# Reshaping a helical minibinder against a bacterial DUF2384 protein

Let's begin with the surface that the binder covered. It lay toward the C-terminal end of our target, a bacterial DUF2384 domain-containing protein, where helices and loops set hydrophobic side chains among arginines, an aspartate and exposed backbone. Against it rested a minibinder of 65 residues.

Here is the target: MVNELQAVVAELGGETTLGRALRTTNDLQSAIREGFPQMVVGSVMNSSGLTLRQLSATLDLSPRSLQRRRHSGRLARYESDRIYRLARIVALAKQYIGDEDTATRWLKRPNRALGGQVPLELIDTELGARAVENALGRIAYGGVS

And here is the starting design: LLTPQQRAIKRVVARQLLREAREILEEGGSPTLIEEAEMNVELARTFRRNLAEDARAMRRARRRQ

The predicted pose of the binder on its target:
Amino acid sequence: MVNELQAVVAELGGETTLGRALRTTNDLQSAIREGFPQMVVGSVMNSSGLTLRQLSATLDLSPRSLQRRRHSGRLARYESDRIYRLARIVALAKQYIGDEDTATRWLKRPNRALGGQVPLELIDTELGARAVENALGRIAYGGVS
Amino acid sequence: LLTPQQRAIKRVVARQLLREAREILEEGGSPTLIEEAEMNVELARTFRRNLAEDARAMRRARRRQ
């Protein structure tokens, strides 16, 4: 069984892509604060099945901002935080649904439990991301919100 | 491998997803509602496939013991 931290790290491209050991949530928080390496964008696109346009729209970031070669070679802190949020939701969807393709399709389709909204369109805020997590829990465990 | 509780829950959820999809499709609805019904069918089929795979894995584990 893969723990939640390692599932998120895998969606981000692993320790190789992140360029550091990530053993605790404190390590991941520090990595977000420093900014993820630019290569994480490609890793998340591959692992989520999103195009750059879809990723940018999902996170309310410009495609140019995500492609821009930065002086540090790193994403901004707020970009990294939003990418982390997406990675967490994708990892959770894959775990709860039990199939990668089905999970990514579920994230892209309207959902009545979310007021008819598309799950990916809600994760531009943490509040929306939590609503998506609750919806996934109801699917996986027959539970409450 | 799934726990017995997880298997029972997935069976119930799969049936509920299909029931909800049927209700939407029989009543007719907006393209958005029909798309959701189709997603419910896909989820239910995925859960049933995962349950079948879990059962095969459980049989293999028993033979090794």

The binder's second helix ran along the target from Pro110 and Arg112, past Trp106 and Arg105, to Ile97 and Ile139, while its first helix reached the target's Tyr141. Every structure and outcome here was computed, and none was measured.

A script chose the mutations, and each trial was compared with the best design up to that point, which I'll call the parent sequence. Mutations were always in the binder, and every residue I mention with a number above 65 belongs to the target.

## 1. Asparagine 50 to glutamine

We started on the second helix by changing asparagine 50 to glutamine. Asn50 had hydrogen-bonded to the target's backbone at Ile97 and Gly98.

The variant ranked higher and became the parent sequence. Gln50 kept those bonds, and its extra methylene may have let the helix settle more comfortably. Elsewhere, the binder's Leu43 traded Trp106 for Ile139, Glu36 met Pro110, Thr46 met Asp99, and Leu33 left Arg112.

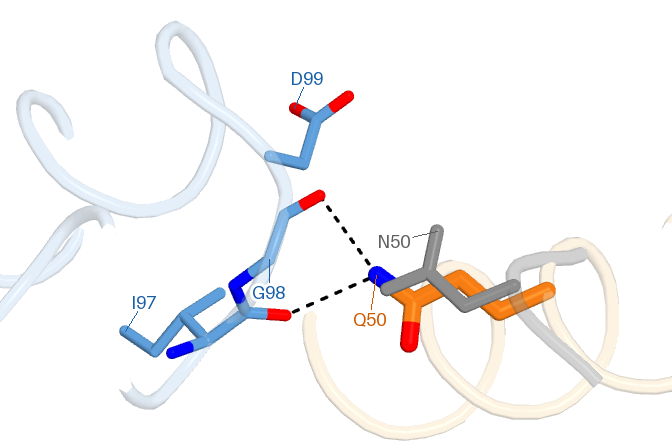
Asparagine 50 to glutamine beside Ile97, Gly98 and Asp99, with the old side chain gray, the new one orange and target residues blue. In every panel, a dashed line is a polar contact in that particular model; the description keeps to bonds found in a majority of the models.

## 2. Phenylalanine 47 to leucine, arginine 49 to alanine

Two mutations came together: phenylalanine 47 to leucine and arginine 49 to alanine. Phe47 had rested against the target's Ile97 and Ile139, and Arg49 had formed a salt bridge with Asp99.

The predicted effect was strongly negative, and both were dropped. The binder could no longer be placed reliably. Shrinking a hydrophobic contact and removing a charge pair could each have hurt, and this trial couldn't separate them.

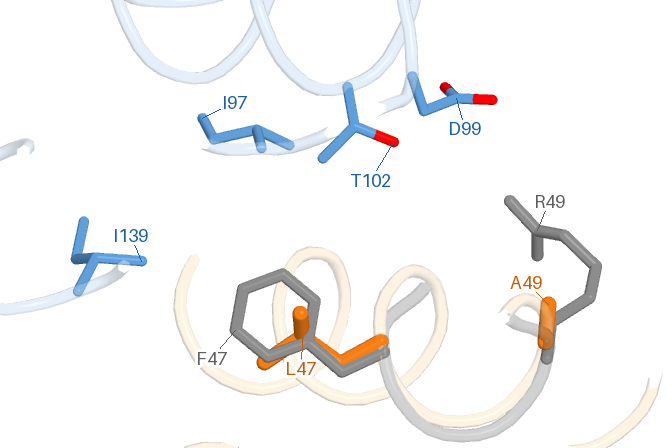
Phenylalanine 47 to leucine and arginine 49 to alanine, laid onto the parent's pose near target Ile97, Asp99 and Ile139.

## 3. Isoleucine 9 to threonine

On the first helix, isoleucine 9 to threonine altered the side chain that leaned on the target's Tyr141.

This was predicted to boost binding, so it joined Gln50 in the parent sequence. Thr9 still touched Tyr141, and a smaller, more polar residue may have suited the partly polar tyrosine. Farther off, the binder's Glu36 picked up a salt bridge to Arg112 while Glu35 lost its packing against Arg109, so the benefit need not have been local.

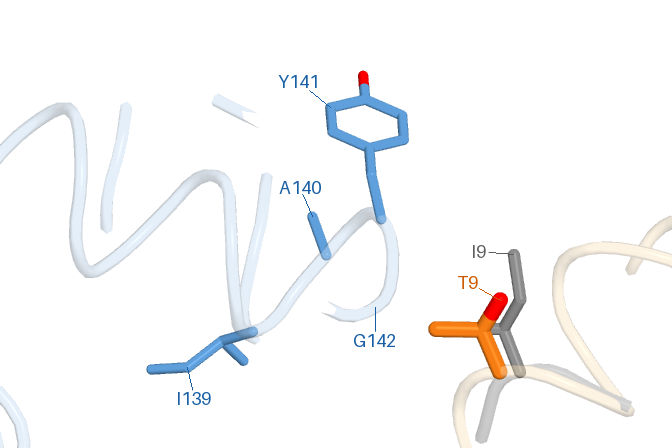
Isoleucine 9 to threonine beside target Ile139, Ala140, Tyr141 and Gly142.

## 4. Threonine 32 to leucine, glutamate 36 to glutamine

Next came threonine 32 to leucine with glutamate 36 to glutamine. Thr32 had touched the target's Pro110, and Glu36 had lain against Pro110, Arg112 and Gly116, pairing its charge with the arginine.

The pair ranked lower and was set aside. Leu32 stayed on Pro110. Gln36 contacted Asn111 and Arg112, with a backbone hydrogen bond to the arginine in place of the salt bridge, and the binder's Ile24 lost Arg112. Perhaps the new arrangement fitted this loop less well, though neither mutation could be singled out.

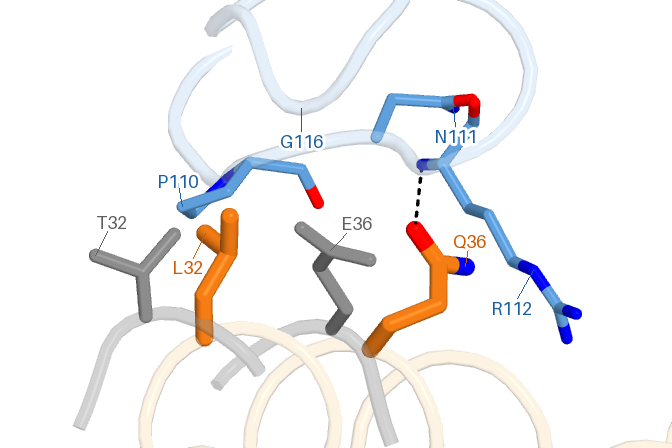
Threonine 32 to leucine and glutamate 36 to glutamine near target Pro110, Asn111, Arg112 and Gly116.

## 5. Glutamate 42 to glutamine

Now consider glutamate 42 to glutamine. Glu42 had packed against the target's Arg105 and formed a salt bridge with it.

The mutation was predicted to diminish binding sharply, and Glu42 stayed. Gln42 only grazed Asp101, Thr102 and Arg105. The binder's Met39 gained contact with Arg105, and Glu36 exchanged its Arg112 salt bridge for a backbone hydrogen bond. Since glutamine has nearly the shape of glutamate, the missing charge was the likely cause.

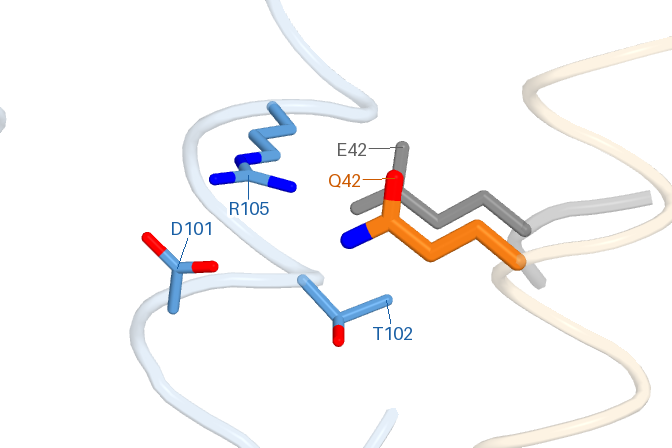
Glutamate 42 to glutamine beside target Asp101, Thr102 and Arg105.

## 6. Glutamine 16 to alanine

Back on the first helix, the mutation was glutamine 16 to alanine. Gln16 had made no persistent contact with the target.

The variant ranked far lower and was discarded. Ala16 made no lasting contact either, so the contacts didn't explain the loss. Gln16 may have supported the binder's own shape.

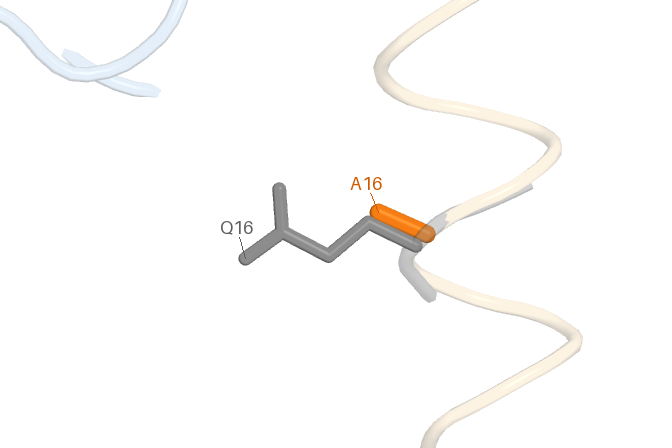
Glutamine 16 to alanine, with no target residue close enough to draw.

## 7. Glutamate 35 to tyrosine

Glutamate 35 to tyrosine put an aromatic ring where Glu35 had sat against the target's Pro110.

Here the predicted effect was heavily negative, and the parent sequence stood. Tyr35 merely brushed Arg109 and Pro110, and the neighboring Glu36 lost its salt bridge to Arg112. Rings can stack well on proline, but this one apparently found no such fit, and it removed a negative charge from beside an arginine-bearing loop.

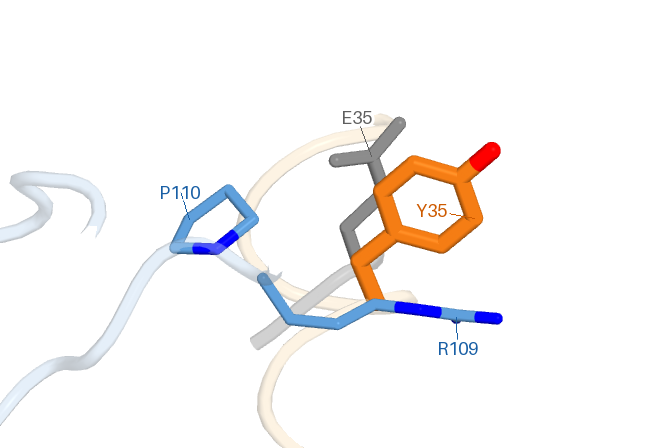
Glutamate 35 to tyrosine beside target Arg109 and Pro110.

## 8. Arginine 49 to leucine

With arginine 49 to leucine, we revisited the binder's salt bridge to the target's Asp99, this time leaving Phe47 alone.

The design ranked lower, so Arg49 was retained. Leu49 found no stable partner, as you might expect of a hydrocarbon facing a carboxylate. The binder's Met39 gained Arg105, while Glu36 lost its bridge to Arg112. The charge at 49 probably helped, and its removal may have been part of the loss in trial 2.

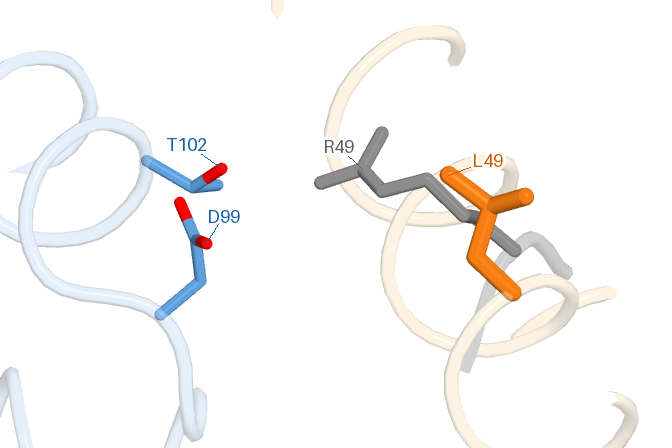
Arginine 49 to leucine near target Asp99 and Thr102.

## 9. Glutamate 36 to phenylalanine, glutamate 42 to asparagine

This trial combined glutamate 36 to phenylalanine with glutamate 42 to asparagine. Glu36 had been paired with the target's Arg112, also touching Pro110 and Gly116, and Glu42 with Arg105.

Together they were predicted to diminish binding severely, and neither was kept. No trustworthy arrangement of the complex emerged. After trial 5, the neutral amide at 42 was an obvious suspect, but the rigid ring at 36 could also have contributed.

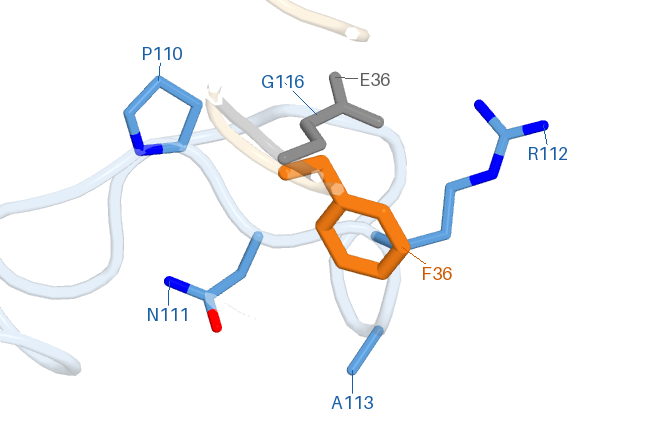
Glutamate 36 to phenylalanine, laid onto the parent's pose near target Pro110, Asn111, Arg112 and Gly116.

## 10. Glycine 29 to arginine, glutamate 36 to methionine

Another pair followed: glycine 29 to arginine and glutamate 36 to methionine. Gly29, in the loop between the binder's helices, had no regular target partner. Glu36 still touched Pro110 and Gly116 and bridged to Arg112.

The predicted effect was positive, and both entered the parent sequence. Arg29 made no steady contact, Met36 lay along the target's Pro110, Asn111 and Arg112, and the binder's Glu20 gained contact with Arg112. So the salt bridge at 36 was dispensable in this setting. Flexible, nonpolar methionine may have molded itself to the loop, though Arg29 could have helped indirectly and the credit remained shared.

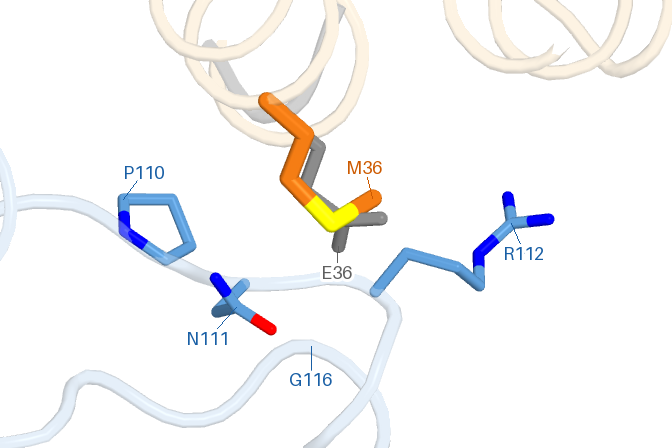
Glutamate 36 to methionine beside target Pro110, Asn111, Arg112 and Gly116.

## 11. Glutamine 16 to alanine, arginine 19 to alanine

Glutamine 16 to alanine returned, now with arginine 19 to alanine. Neither of these first-helix residues had consistently touched the target.

This variant ranked far lower and was rejected. Its position on the target became uncertain, and no lost contact at either site accounted for that. Trial 6 pointed toward Gln16, while the role of Arg19 remained open.

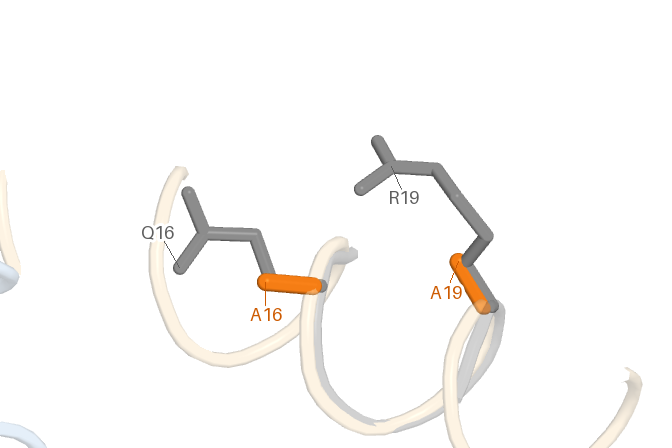
Glutamine 16 to alanine and arginine 19 to alanine, laid onto the parent's pose, with no target residue near enough to draw.

## 12. Arginine 7 to glutamate

Arginine 7 to glutamate reversed a charge early in the first helix, where Arg7 had no lasting hold on the target.

The ranking hardly moved, and the parent sequence was kept. Glu7 had no regular partner either, which suggested that the interface was indifferent to this charge.

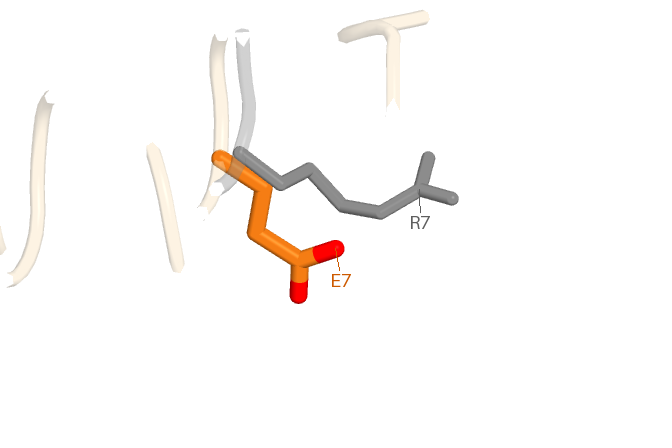
Arginine 7 to glutamate, with no target residue within drawing range.

## 13. Arginine 64 to serine

Near the binder's C-terminus, arginine 64 to serine shortened a side chain with no sustained target contact.

The predicted effect was neutral, and the mutation wasn't adopted. Ser64 also stayed out of the interface, so there was presumably little to gain or lose.

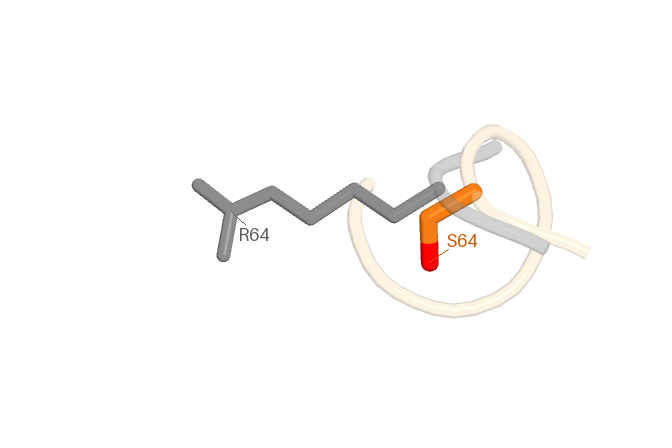
Arginine 64 to serine, with no target residue close enough to show.

## 14. Arginine 45 to glutamine

Arginine 45 to glutamine fell between the interface residues Glu42 and Thr46, although Arg45 itself had no steady target partner.

The variant ranked about level with the parent sequence, which remained. Gln45 likewise made no persistent contact. Neighbors on a helix point in different directions, and this one probably faced solvent.

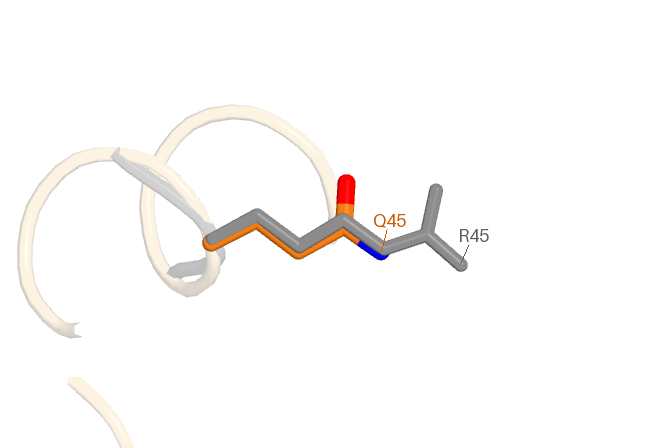
Arginine 45 to glutamine, with no target residue near enough to appear.

## 15. Glutamine 16 to alanine

Glutamine 16 to alanine was then tried alone in the parent carrying Arg29 and Met36. Gln16 still lacked a consistent target contact.

Once more it was predicted to diminish binding greatly, and it was discarded. Ala16 formed no stable contact. Seeing the loss in two backgrounds made it more convincing, although the contacts still offered no explanation.

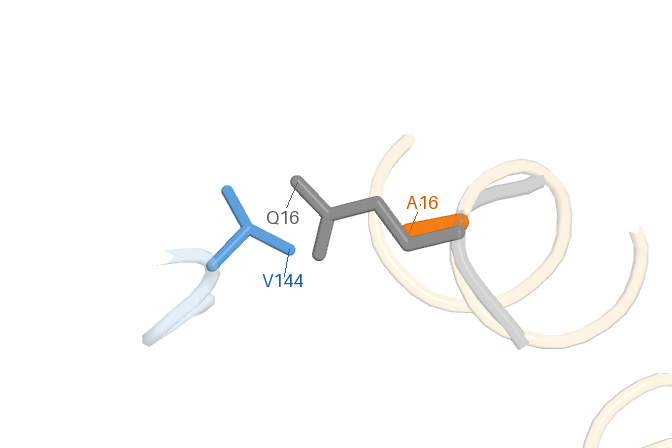
Glutamine 16 to alanine near target Val144.

## 16. Arginine 19 to alanine

Arginine 19 to alanine isolated the other half of trial 11. Arg19 had not reliably touched the target.

Predicted binding was essentially unchanged, and Arg19 stayed. Ala19 had no lasting partner either. Together with trial 15, this implicated Gln16 as the main source of the double mutant's loss.

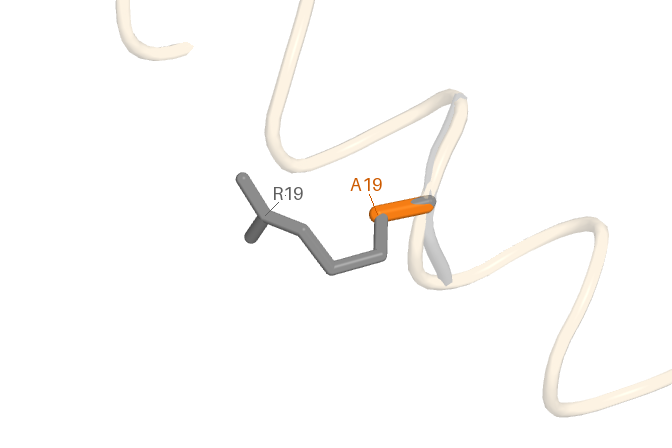
Arginine 19 to alanine, with no target residue close enough to include.

## 17. Glutamine 5 to arginine

Glutamine 5 to arginine added a charge near the binder's N-terminus, where Gln5 had made no regular target contact.

It ranked much the same and wasn't carried forward. Even with its longer reach, Arg5 found no steady partner, which likely explained the indifference.

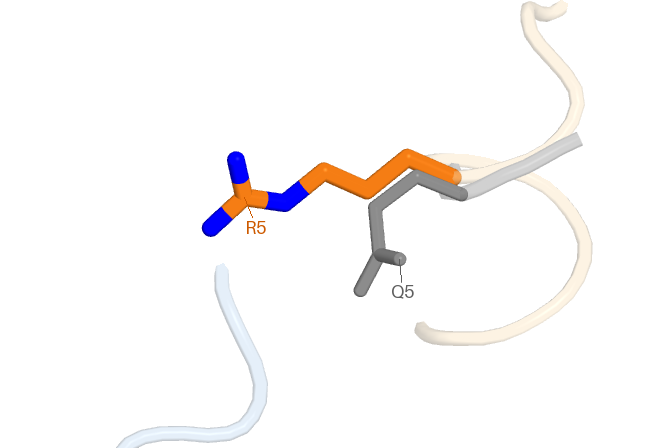
Glutamine 5 to arginine, with no target residue near enough to draw.

## 18. Glutamate 42 to aspartate

Glutamate 42 to aspartate shortened the acid that had packed against and bridged to the target's Arg105.

The predicted effect was negligible, so Glu42 remained. Asp42 gave up the packing but preserved the salt bridge. Compare trial 5, where keeping the length and removing the charge was costly: charge seemed to matter more here than reach.

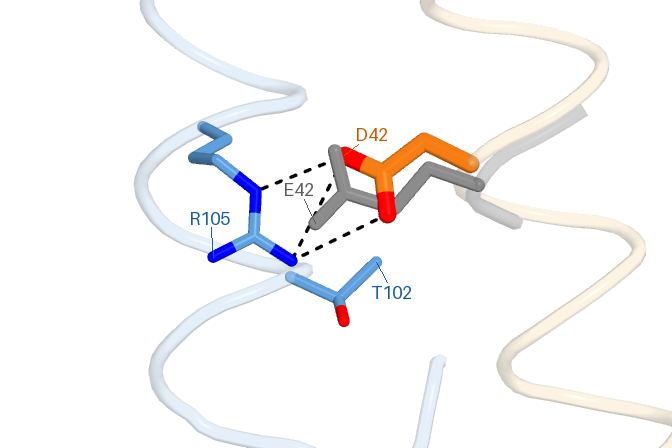
Glutamate 42 to aspartate beside target Thr102 and Arg105.

## 19. Threonine 46 to tyrosine

Threonine 46 to tyrosine enlarged a residue that had nestled against the target's Asp99 and Thr102 and hydrogen-bonded to the latter.

The variant ranked far lower, and Thr46 was kept. Tyr46 lost Thr102, lay against Ile97, Gly98 and Asp99, and hydrogen-bonded to the backbone of Gly98 and Asp99. Meanwhile, the binder's Gln50 lost its bonds to Ile97 and Gly98. The ring seemed to have made its own contacts by displacing a useful neighbor.

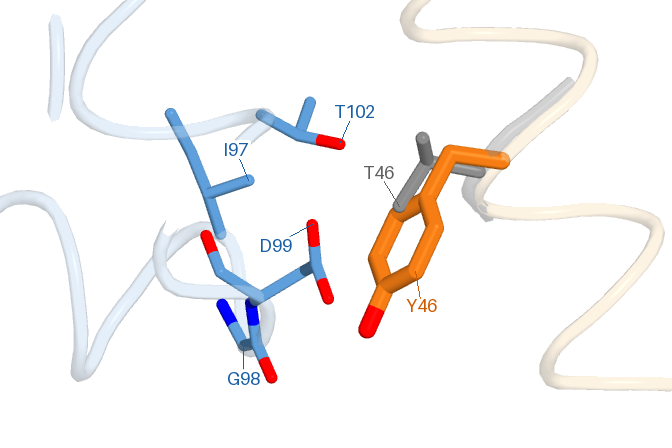
Threonine 46 to tyrosine beside target Ile97, Gly98, Asp99 and Thr102.

## Where we arrived

The best design overall came from trial 10: LLTPQQRATKRVVARQLLREAREILEEGRSPTLIEMAEMNVELARTFRRQLAEDARAMRRARRRQ

It carried isoleucine 9 to threonine, glycine 29 to arginine, glutamate 36 to methionine and asparagine 50 to glutamine. It ranked far higher than the start and its interface was predicted with confidence, though whether it really binds remained unknown.

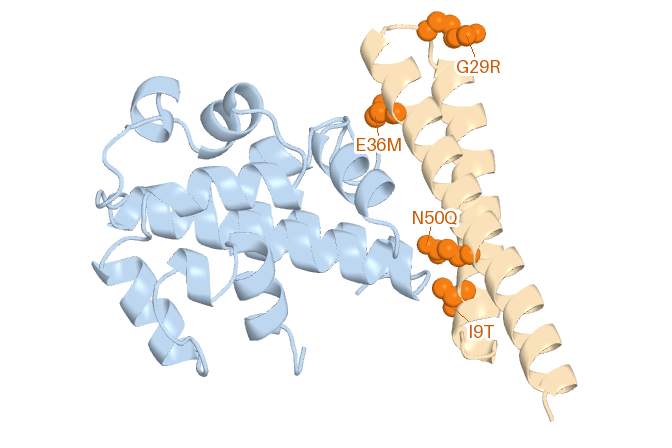
The final complex, with the target pale blue, the binder pale orange and side chains that differ from the start as orange spheres.

## What this target wants from a binder

The predictions favored a second helix carrying hydrophobic side chains flanked by well-matched polar ones. The binder's Leu43 and Phe47 covered the target's Ile97 and Ile139, and Met39 lay on Trp106 and Arg109, although none was tested alone. Around them, the models preferred an acid of either length at 42 for Arg105, a compact threonine at 46 for Thr102, arginine at 49 near Asp99, and glutamine at 50 for the backbone of Ile97 and Gly98.

At the target's Pro110 to Arg112 loop, they favored keeping Glu35 and placing methionine at 36, the latter tested only alongside Arg29. In that design, the binder's Glu20, Ile24 and Glu27 also met Arg112, with Glu27 supplying a salt bridge. On the first helix they preferred threonine at 9 against Tyr141 and retaining Gln16, while binder positions 5, 7, 19, 45 and 64 tolerated the changes tried.

As for what to avoid, the predictions argued against neutralizing position 42, replacing Arg49 with a nonpolar residue, putting tyrosine at 35 or 46, and trimming Gln16 to alanine, even though it showed no steady contact with the target.